# Fitting a minibinder to a YqcC-like domain

The site on this target, a YqcC-like domain-containing protein from Gammaproteobacteria, mixes aromatic and aliphatic side chains with charged ones, across both helices and loops. An 82-residue minibinder has to cover the nonpolar surface while leaving nearby charges with a partner or access to water. All structures and binding outcomes here are computed predictions, not measurements.

Target: MVAVLISQPVPTMTSPQNSQALAQAADCVLAVEQAMRDGGLWHTDVPTPAAMASRTPFCADTLAFTEWLQFIFVPRMRELIETGGPLPSASGIAVMAEAKLTGNSSAENLVIEVLAAFDRLVEREAG

Starting binder: SELRARLRFFKDVFRRLVRENPDGDIIDLAKEAVKEVIERFGLTSKEEIKEFIKEAYRRFFDPLGDASDAEDFVEIIMKLLQ

Computed backbone of the complex, before any changes:
């Protein structure tokens, strides 16, 4: 019965790698937030709308890198993951994290490590 | 692929420049990295250079996948290379 086999739903981004990739991305985003909260890197003050609307990559002219992570990266990735993607095709976030997170705390090192894993995940899925 | 080699070289150069210049302007450092790619790979065509800058933007400076700012980035870098 060919019609019965074809009638099964085929989700748009259905490869096991895509579903696994979204789960792995969710784990990375959660780990970044948790490390930042545990390490005192999570901000209490919300940046201005103008600062968050910067067109400079990473809002580097208006936001600290930890502000960019908290107010831009985390909420946007959660939205993408909740809606089923797609994830970004590539990312260089860990390079920026290594350069901007210079305090040598365990929280900063963990954030760098998790973002490196996120970058590798995104590169695998893009290729 | 040749694009992948150029992007990998860009990443290595940019990482070095950012670490050497922690207070440096990200756009200026990106421009310097593009300049090194141009020299390393012998890019001579304006269109070839623009396409490389666009791909570097998508790979390294558009972590959220918006792509809406790619042309602005290309224009800024091209202006700085003059």
């Amino acid at each position: 019965m060919v019609a019965v086999l074809i009638s099964q739903p085929v989700p748009t981004m259905t490869s096991p790698q895509n579903s696994q990739a979204l789960a792995q991305a969710a784990d990375c985003v959660l780990a970044v937030e948790q490390a930042m909260r545990d390490g005192g890197l999570w901000h209490t003050d919300v940046p201005t709308p103008a600062a968050m609307a910067s067109r400079t990559p990473f809002c580097a002219d208006t936001l600290a890198f930890t502000e960019w992570l908290q107010f831009i990266f985390v909420p946007r990735m959660r939205e993408l993951i909740e809606t089923g993607g797609p994830l970004p095709s590539a990312s260089g976030i860990a390079v920026m994290a290594e350069a901007k997170l210079t305090g040598n705390s365990s929280a900063e090192n963990l954030v760098i490590e998790v973002l490196a894993a996120f970058d590798r995940l995104v590169e695998r899925e893009a290729g | 692929s040749e694009l992948r080699a150029r992007l990998r070289f860009f990443k290595d150069v940019f990482r070095r420049l950012v670490r050497e210049n922690p207070d440096g302007d990200i756009i200026d450092l990106a421009k310097e990295a593009v300049k090194e790619v141009i020299e390393r790979f012998g890019l001579t065509s304006k269109e070839e250079i623009k396409e490389f800058i666009k791909e570097a933007y998508r790979r390294f400076f558009d972590p959220l996948g918006d792509a809406s700012d790619a042309e602005d980035f290309v224009e800024i870098i091209m202006k700085l290379l003059q």

At the start, the binder's first helix lies along the target's V95, M96 and A99, while a loop carrying binder P63 and L64 meets an aromatic patch. Binder acids pair with the target's R55 and R76. Every swap is made in the binder, on the running best.

## D62→A/D66→A

With D62→A/D66→A in place, the target is predicted to be engaged less well than by the starting design. In the binder loop, D62 only grazes target A90, but D66 forms a salt bridge with target R76. Neither alanine keeps a lasting contact, and the binder settles differently. The lost charge pair is a plausible cause, though the swaps are not separated.

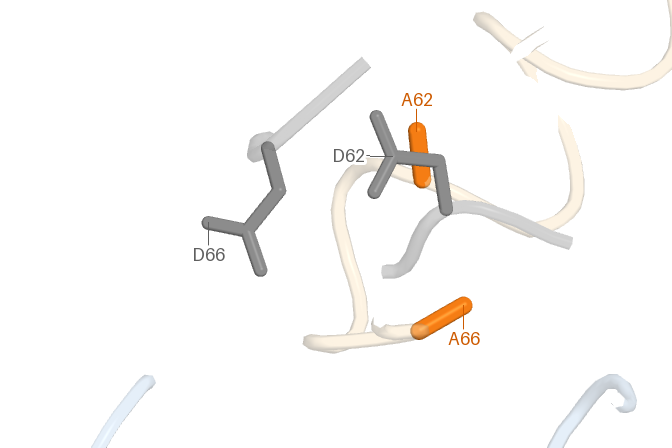
D62→A/D66→A, with the old binder overlaid on the new pose, old side chains gray and new ones orange; target residues, blue in close-ups, are too distant to appear. Dashes in these pictures mark polar contacts in a single prediction; the text counts only contacts that most of the models share.

## R15→M/F60→L

It seems that R15→M/F60→L is unfavorable to predicted binding. On helix 1, methionine keeps the arginine's contact with target V95 but cannot pair with target E98. Position 60, on helix 3, only brushes the target with either side chain. Binder F14 and I27 also lose nonpolar contacts, so the cause is hard to place.

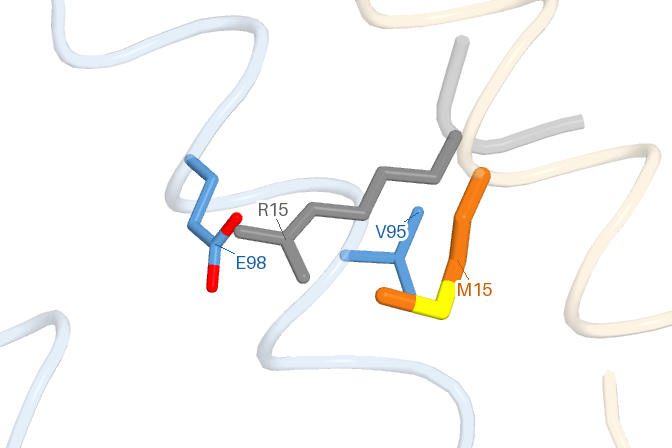
R15→M beside target V95 and E98.

## L64→K/D69→S

In the L64→K/D69→S variant, modelled recognition of the target is poorer. The loop leucine rests against target F73 and R76, whereas lysine meets I72 instead. On helix 4, serine gives up the salt bridge to target R55. Both changes could cost something, since one brings charge to a largely nonpolar patch and the other removes a complementary charge.

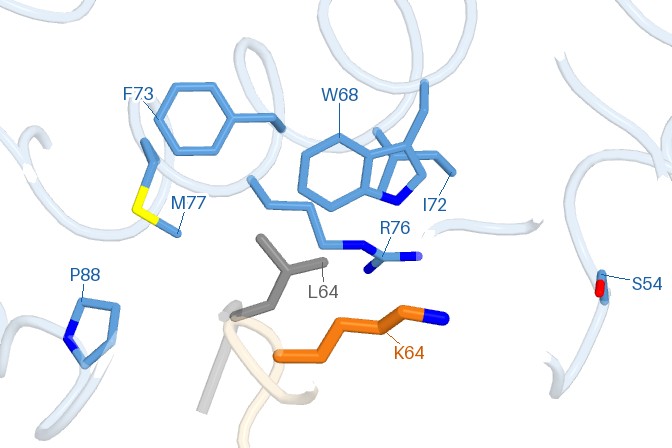
L64→K among target W68, I72, F73, R76 and M77.

## R15→G/F60→L

Set against the running best, R15→G/F60→L is about indistinguishable in predicted binding, and is not kept. Glycine also drops the bridge to target E98, but L60 now lies against target S91 and makes a backbone hydrogen bond with G92. Binder K11 gains a salt bridge to target D119. These gains may offset the loss. The variant differs from R15→M/F60→L only at position 15, so the missing bridge alone does not explain that earlier result.

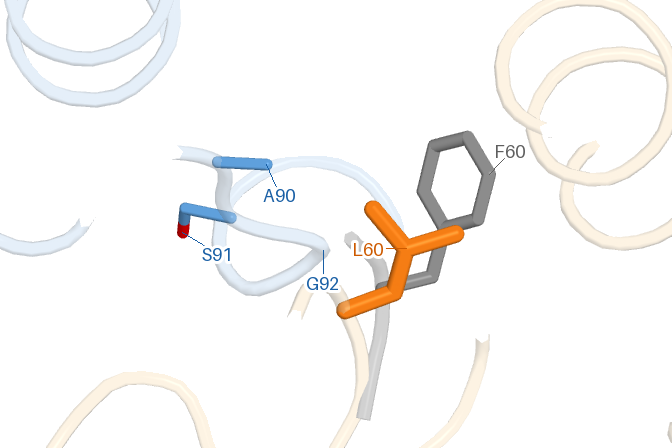
F60→L beside target A90, S91 and G92.

## I26→V/L64→E

The note on I26→V/L64→E is that it seems to hurt predicted binding. On helix 2, the shorter valine trades target A60 and M96 for P57. Glutamate, like lysine before it, leaves target F73 and R76 for I72, and binder D66 loses its salt bridge. Position 64 may dislike either charge, although each is tried alongside another swap.

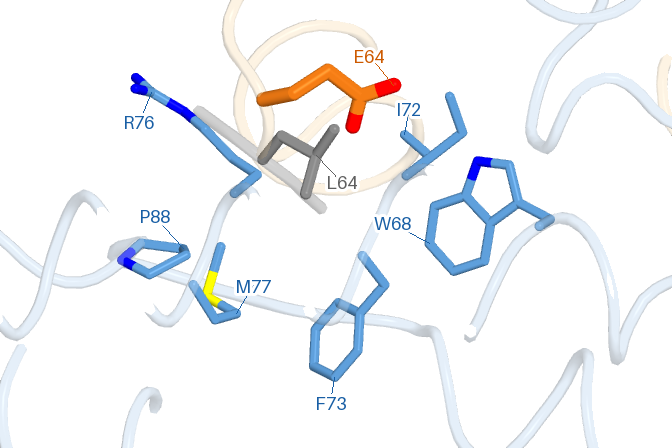
L64→E among target W68, I72, F73, R76 and M77.

## P63→A/G65→I

With P63→A/G65→I in place, computed engagement of the target falls below that of the running best. Proline nestles against target F58, W68 and I93, and alanine holds none of them. I65 merely skims target P57. Lost nonpolar contact is a likely factor, but replacing proline and glycine together could also reshape the loop.

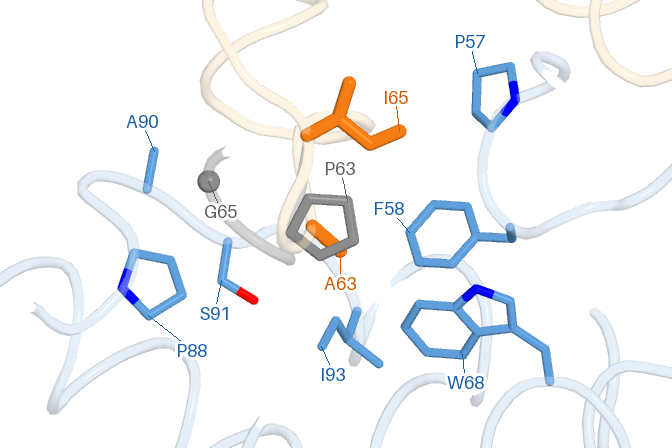
P63→A/G65→I near target P57, F58, W68, P88 and I93.

## R58→K

R58→K appears inconsequential for predicted binding and is not carried forward. Both side chains are long and positive, and from helix 3 both make only glancing contact with target A90.

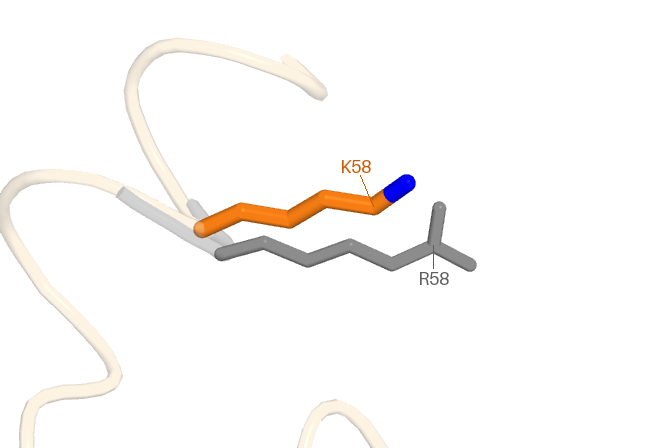
R58→K, with no target residue near enough to draw.

## R15→V/F73→Y

In the R15→V/F73→Y variant, predicted recognition is about intact, and the running best stands. Valine exchanges target V95 and E98 for A99, while binder V18 and F60 pick up contacts. Binder position 73 stays clear of the target with either ring. Again, the E98 bridge looks replaceable.

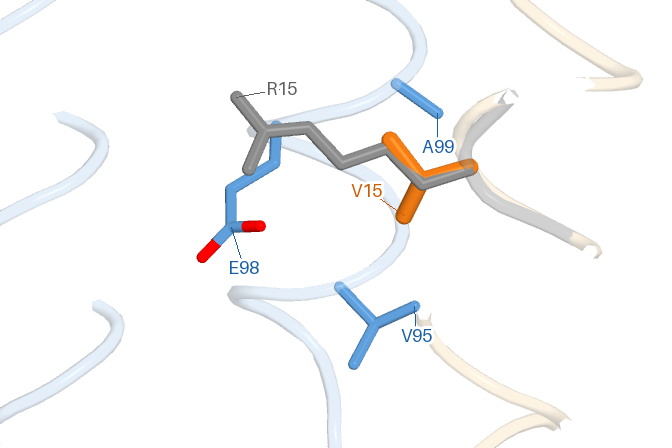
R15→V near target V95, E98 and A99, with the old binder overlaid on the new pose.

## I26→E/P63→V

Compared with the running best, I26→E/P63→V comes out inferior in modelled binding. Valine preserves the proline's contacts and adds target F73. Glutamate gains a salt bridge to target K100 but abandons A60 and M96. An exposed charge pair may be poor compensation for that nonpolar contact, though a change in loop geometry could also contribute.

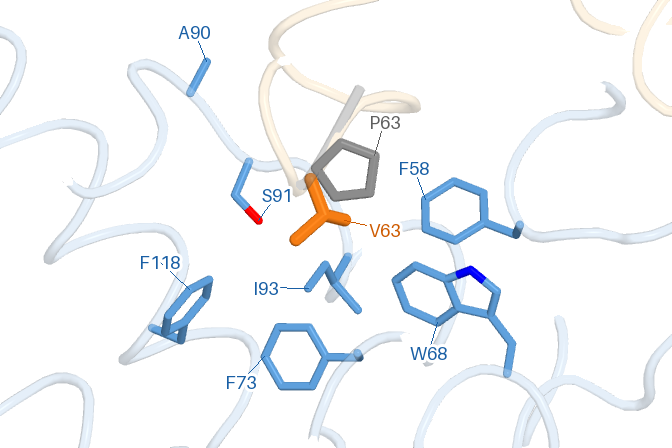
P63→V among target F58, W68, F73 and I93.

## F61→L/D72→Q

F61→L/D72→Q seems to help predicted binding and becomes the running best. On helix 3, leucine keeps the contact with target P57, while on helix 4 glutamine gives up a salt bridge to target R55. Binder I26 now reaches target P57, and binder L64 reaches target W68. The smaller leucine may allow closer seating, but neither swap is tested alone.

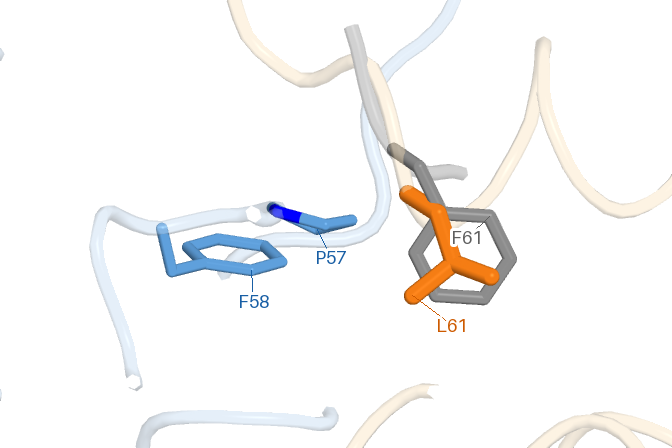
F61→L beside target P57 and F58.

## S68→E

With S68→E in place, the target is predicted to be engaged better, and the swap is kept. Neither residue at this loop position holds a lasting contact with the target. Elsewhere, binder R59 gains a salt bridge to target E123, and binder R19 meets target T102. Longer-range attraction to target R55 is conceivable, but direct contacts do not explain the gain.

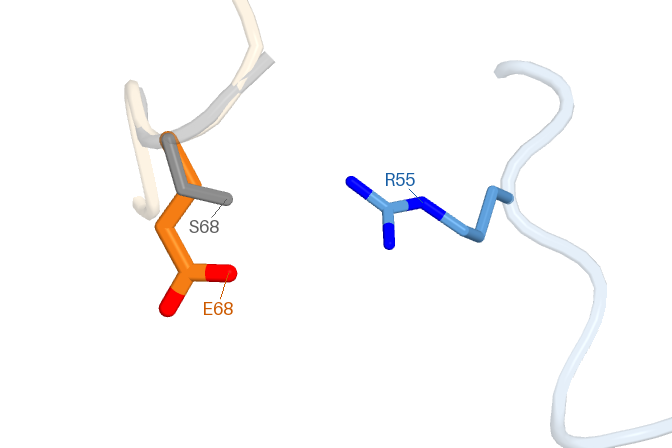
S68→E with target R55.

## V18→L/Q72→E

It seems that V18→L/Q72→E favors predicted binding, and both swaps are carried forward. On helix 1, leucine keeps target A99 and exchanges K100 for M96, a good chemical match. Glutamate restores the salt bridge to target R55. Either could help, even as binder R15 and R19 lose contacts around target E98.

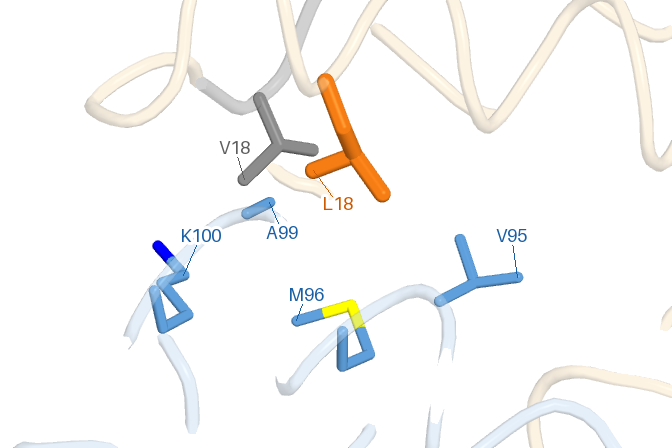
V18→L beside target V95, M96, A99 and K100.

## R58→H

In the R58→H variant, computed recognition is poorer. Both side chains only graze target S89 and A90, and binder L18 loses target A99. Since lysine was tolerated earlier, length or positive charge may matter here, but the local contacts offer no explanation.

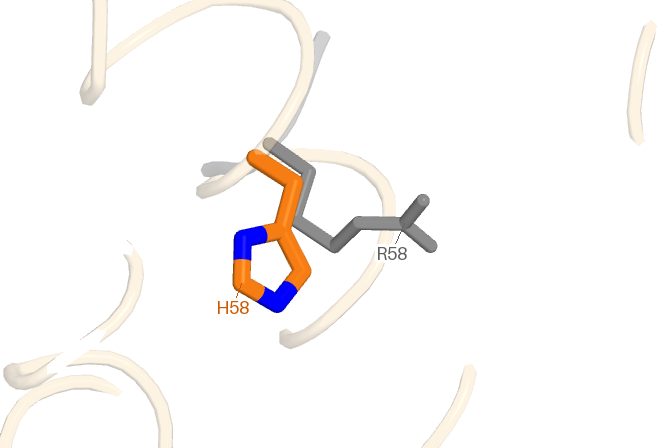
R58→H, with no target residue near enough to draw.

## F14→W/I26→L

Set against the running best, F14→W/I26→L is superior in predicted binding and takes its place. On helix 1, the larger ring spans target V95 as well as M96. Leucine adds target A60 to P57 and M96. Binder R58 also gains a hydrogen bond to target S89, and binder R59 pairs with target E123. Fuller nonpolar coverage probably helps, with the credit undivided between the swaps.

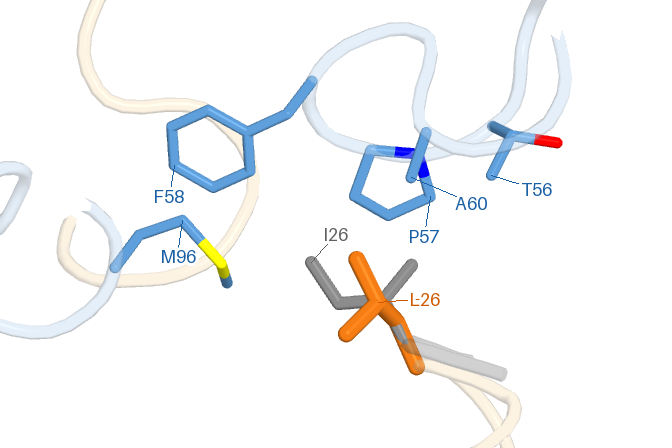
I26→L among target P57, F58, A60 and M96.

## W14→V/P22→E

W14→V/P22→E seems to hurt predicted binding severely. Valine loses the tryptophan's hold on target V95 and M96, while loop position 22 just brushes target K100 before and after. Binder L64 also slips off target F73 and M77. Loss of the large ring is the likelier cause, although removing proline may loosen the loop.

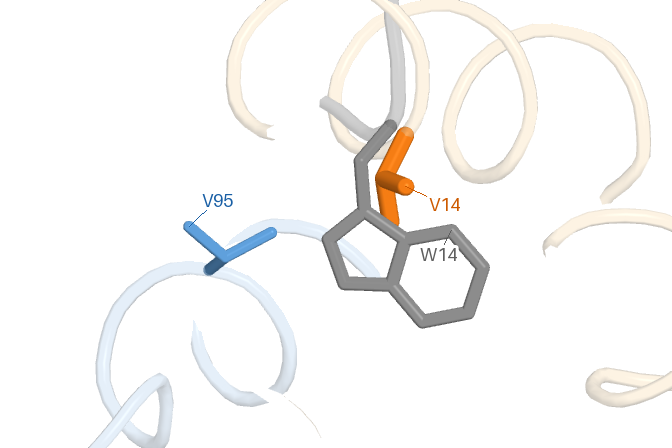
W14→V near target V95, with the old binder overlaid on the new pose.

## R59→Y/F60→M

With R59→Y/F60→M in place, modelled engagement is far worse. Tyrosine keeps target A90, but the salt bridge to E123 becomes a hydrogen bond, and the backbone bond to G92 disappears. Methionine sits more loosely against target G92 than phenylalanine does. Binder K11 and W14 also leave target V95, suggesting that disturbance on helix 3 spreads across the interface.

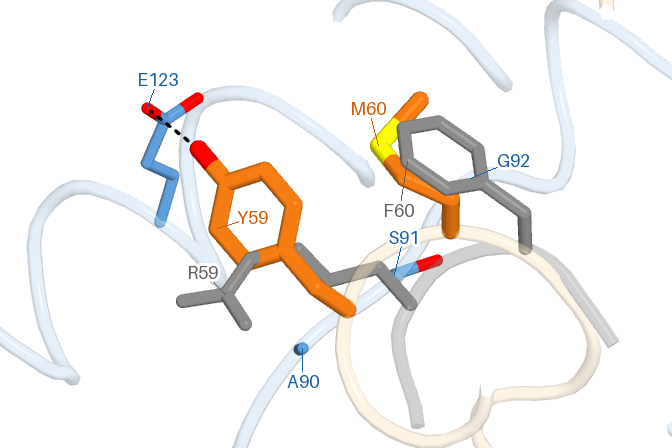
R59→Y/F60→M beside target A90, S91, G92 and E123.

## The resulting design

The best design carries F14→W/V18→L/I26→L/F61→L/S68→E/D72→E. Its predicted binding is far better than at the start, and its interface is modelled with confidence.

Final binder: SELRARLRFFKDVWRRLLRENPDGDLIDLAKEAVKEVIERFGLTSKEEIKEFIKEAYRRFLDPLGDAEDAEEFVEIIMKLLQ

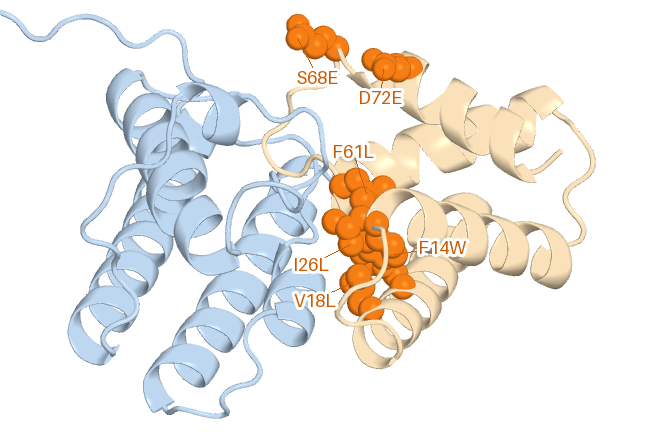
The final complex, with the target pale blue, the binder pale orange and changed side chains as orange spheres.

## What this target wants

The predictions favor broad nonpolar coverage. That means a large aromatic at binder position 14 over target V95 and M96, and leucines at 18, 26 and 61 covering target A99, M96, A60 and P57. In the loop, they favor binder P63 against target F58 and I93, and binder L64 in the patch formed by target W68, I72, F73 and M77.

Around this core, they favor acids at binder 69 and 72 facing target R55, glutamate at 68, a long positive side chain at 58, and arginine at 59 facing target E123, next to binder F60. Binder position 15 is more permissive.

The changes to avoid, mostly inferred from paired swaps, are shrinking binder positions 14, 26 or 63, putting charge at 26 or 64, stripping the loop acids at 62 and 66, and replacing R59 and F60 together.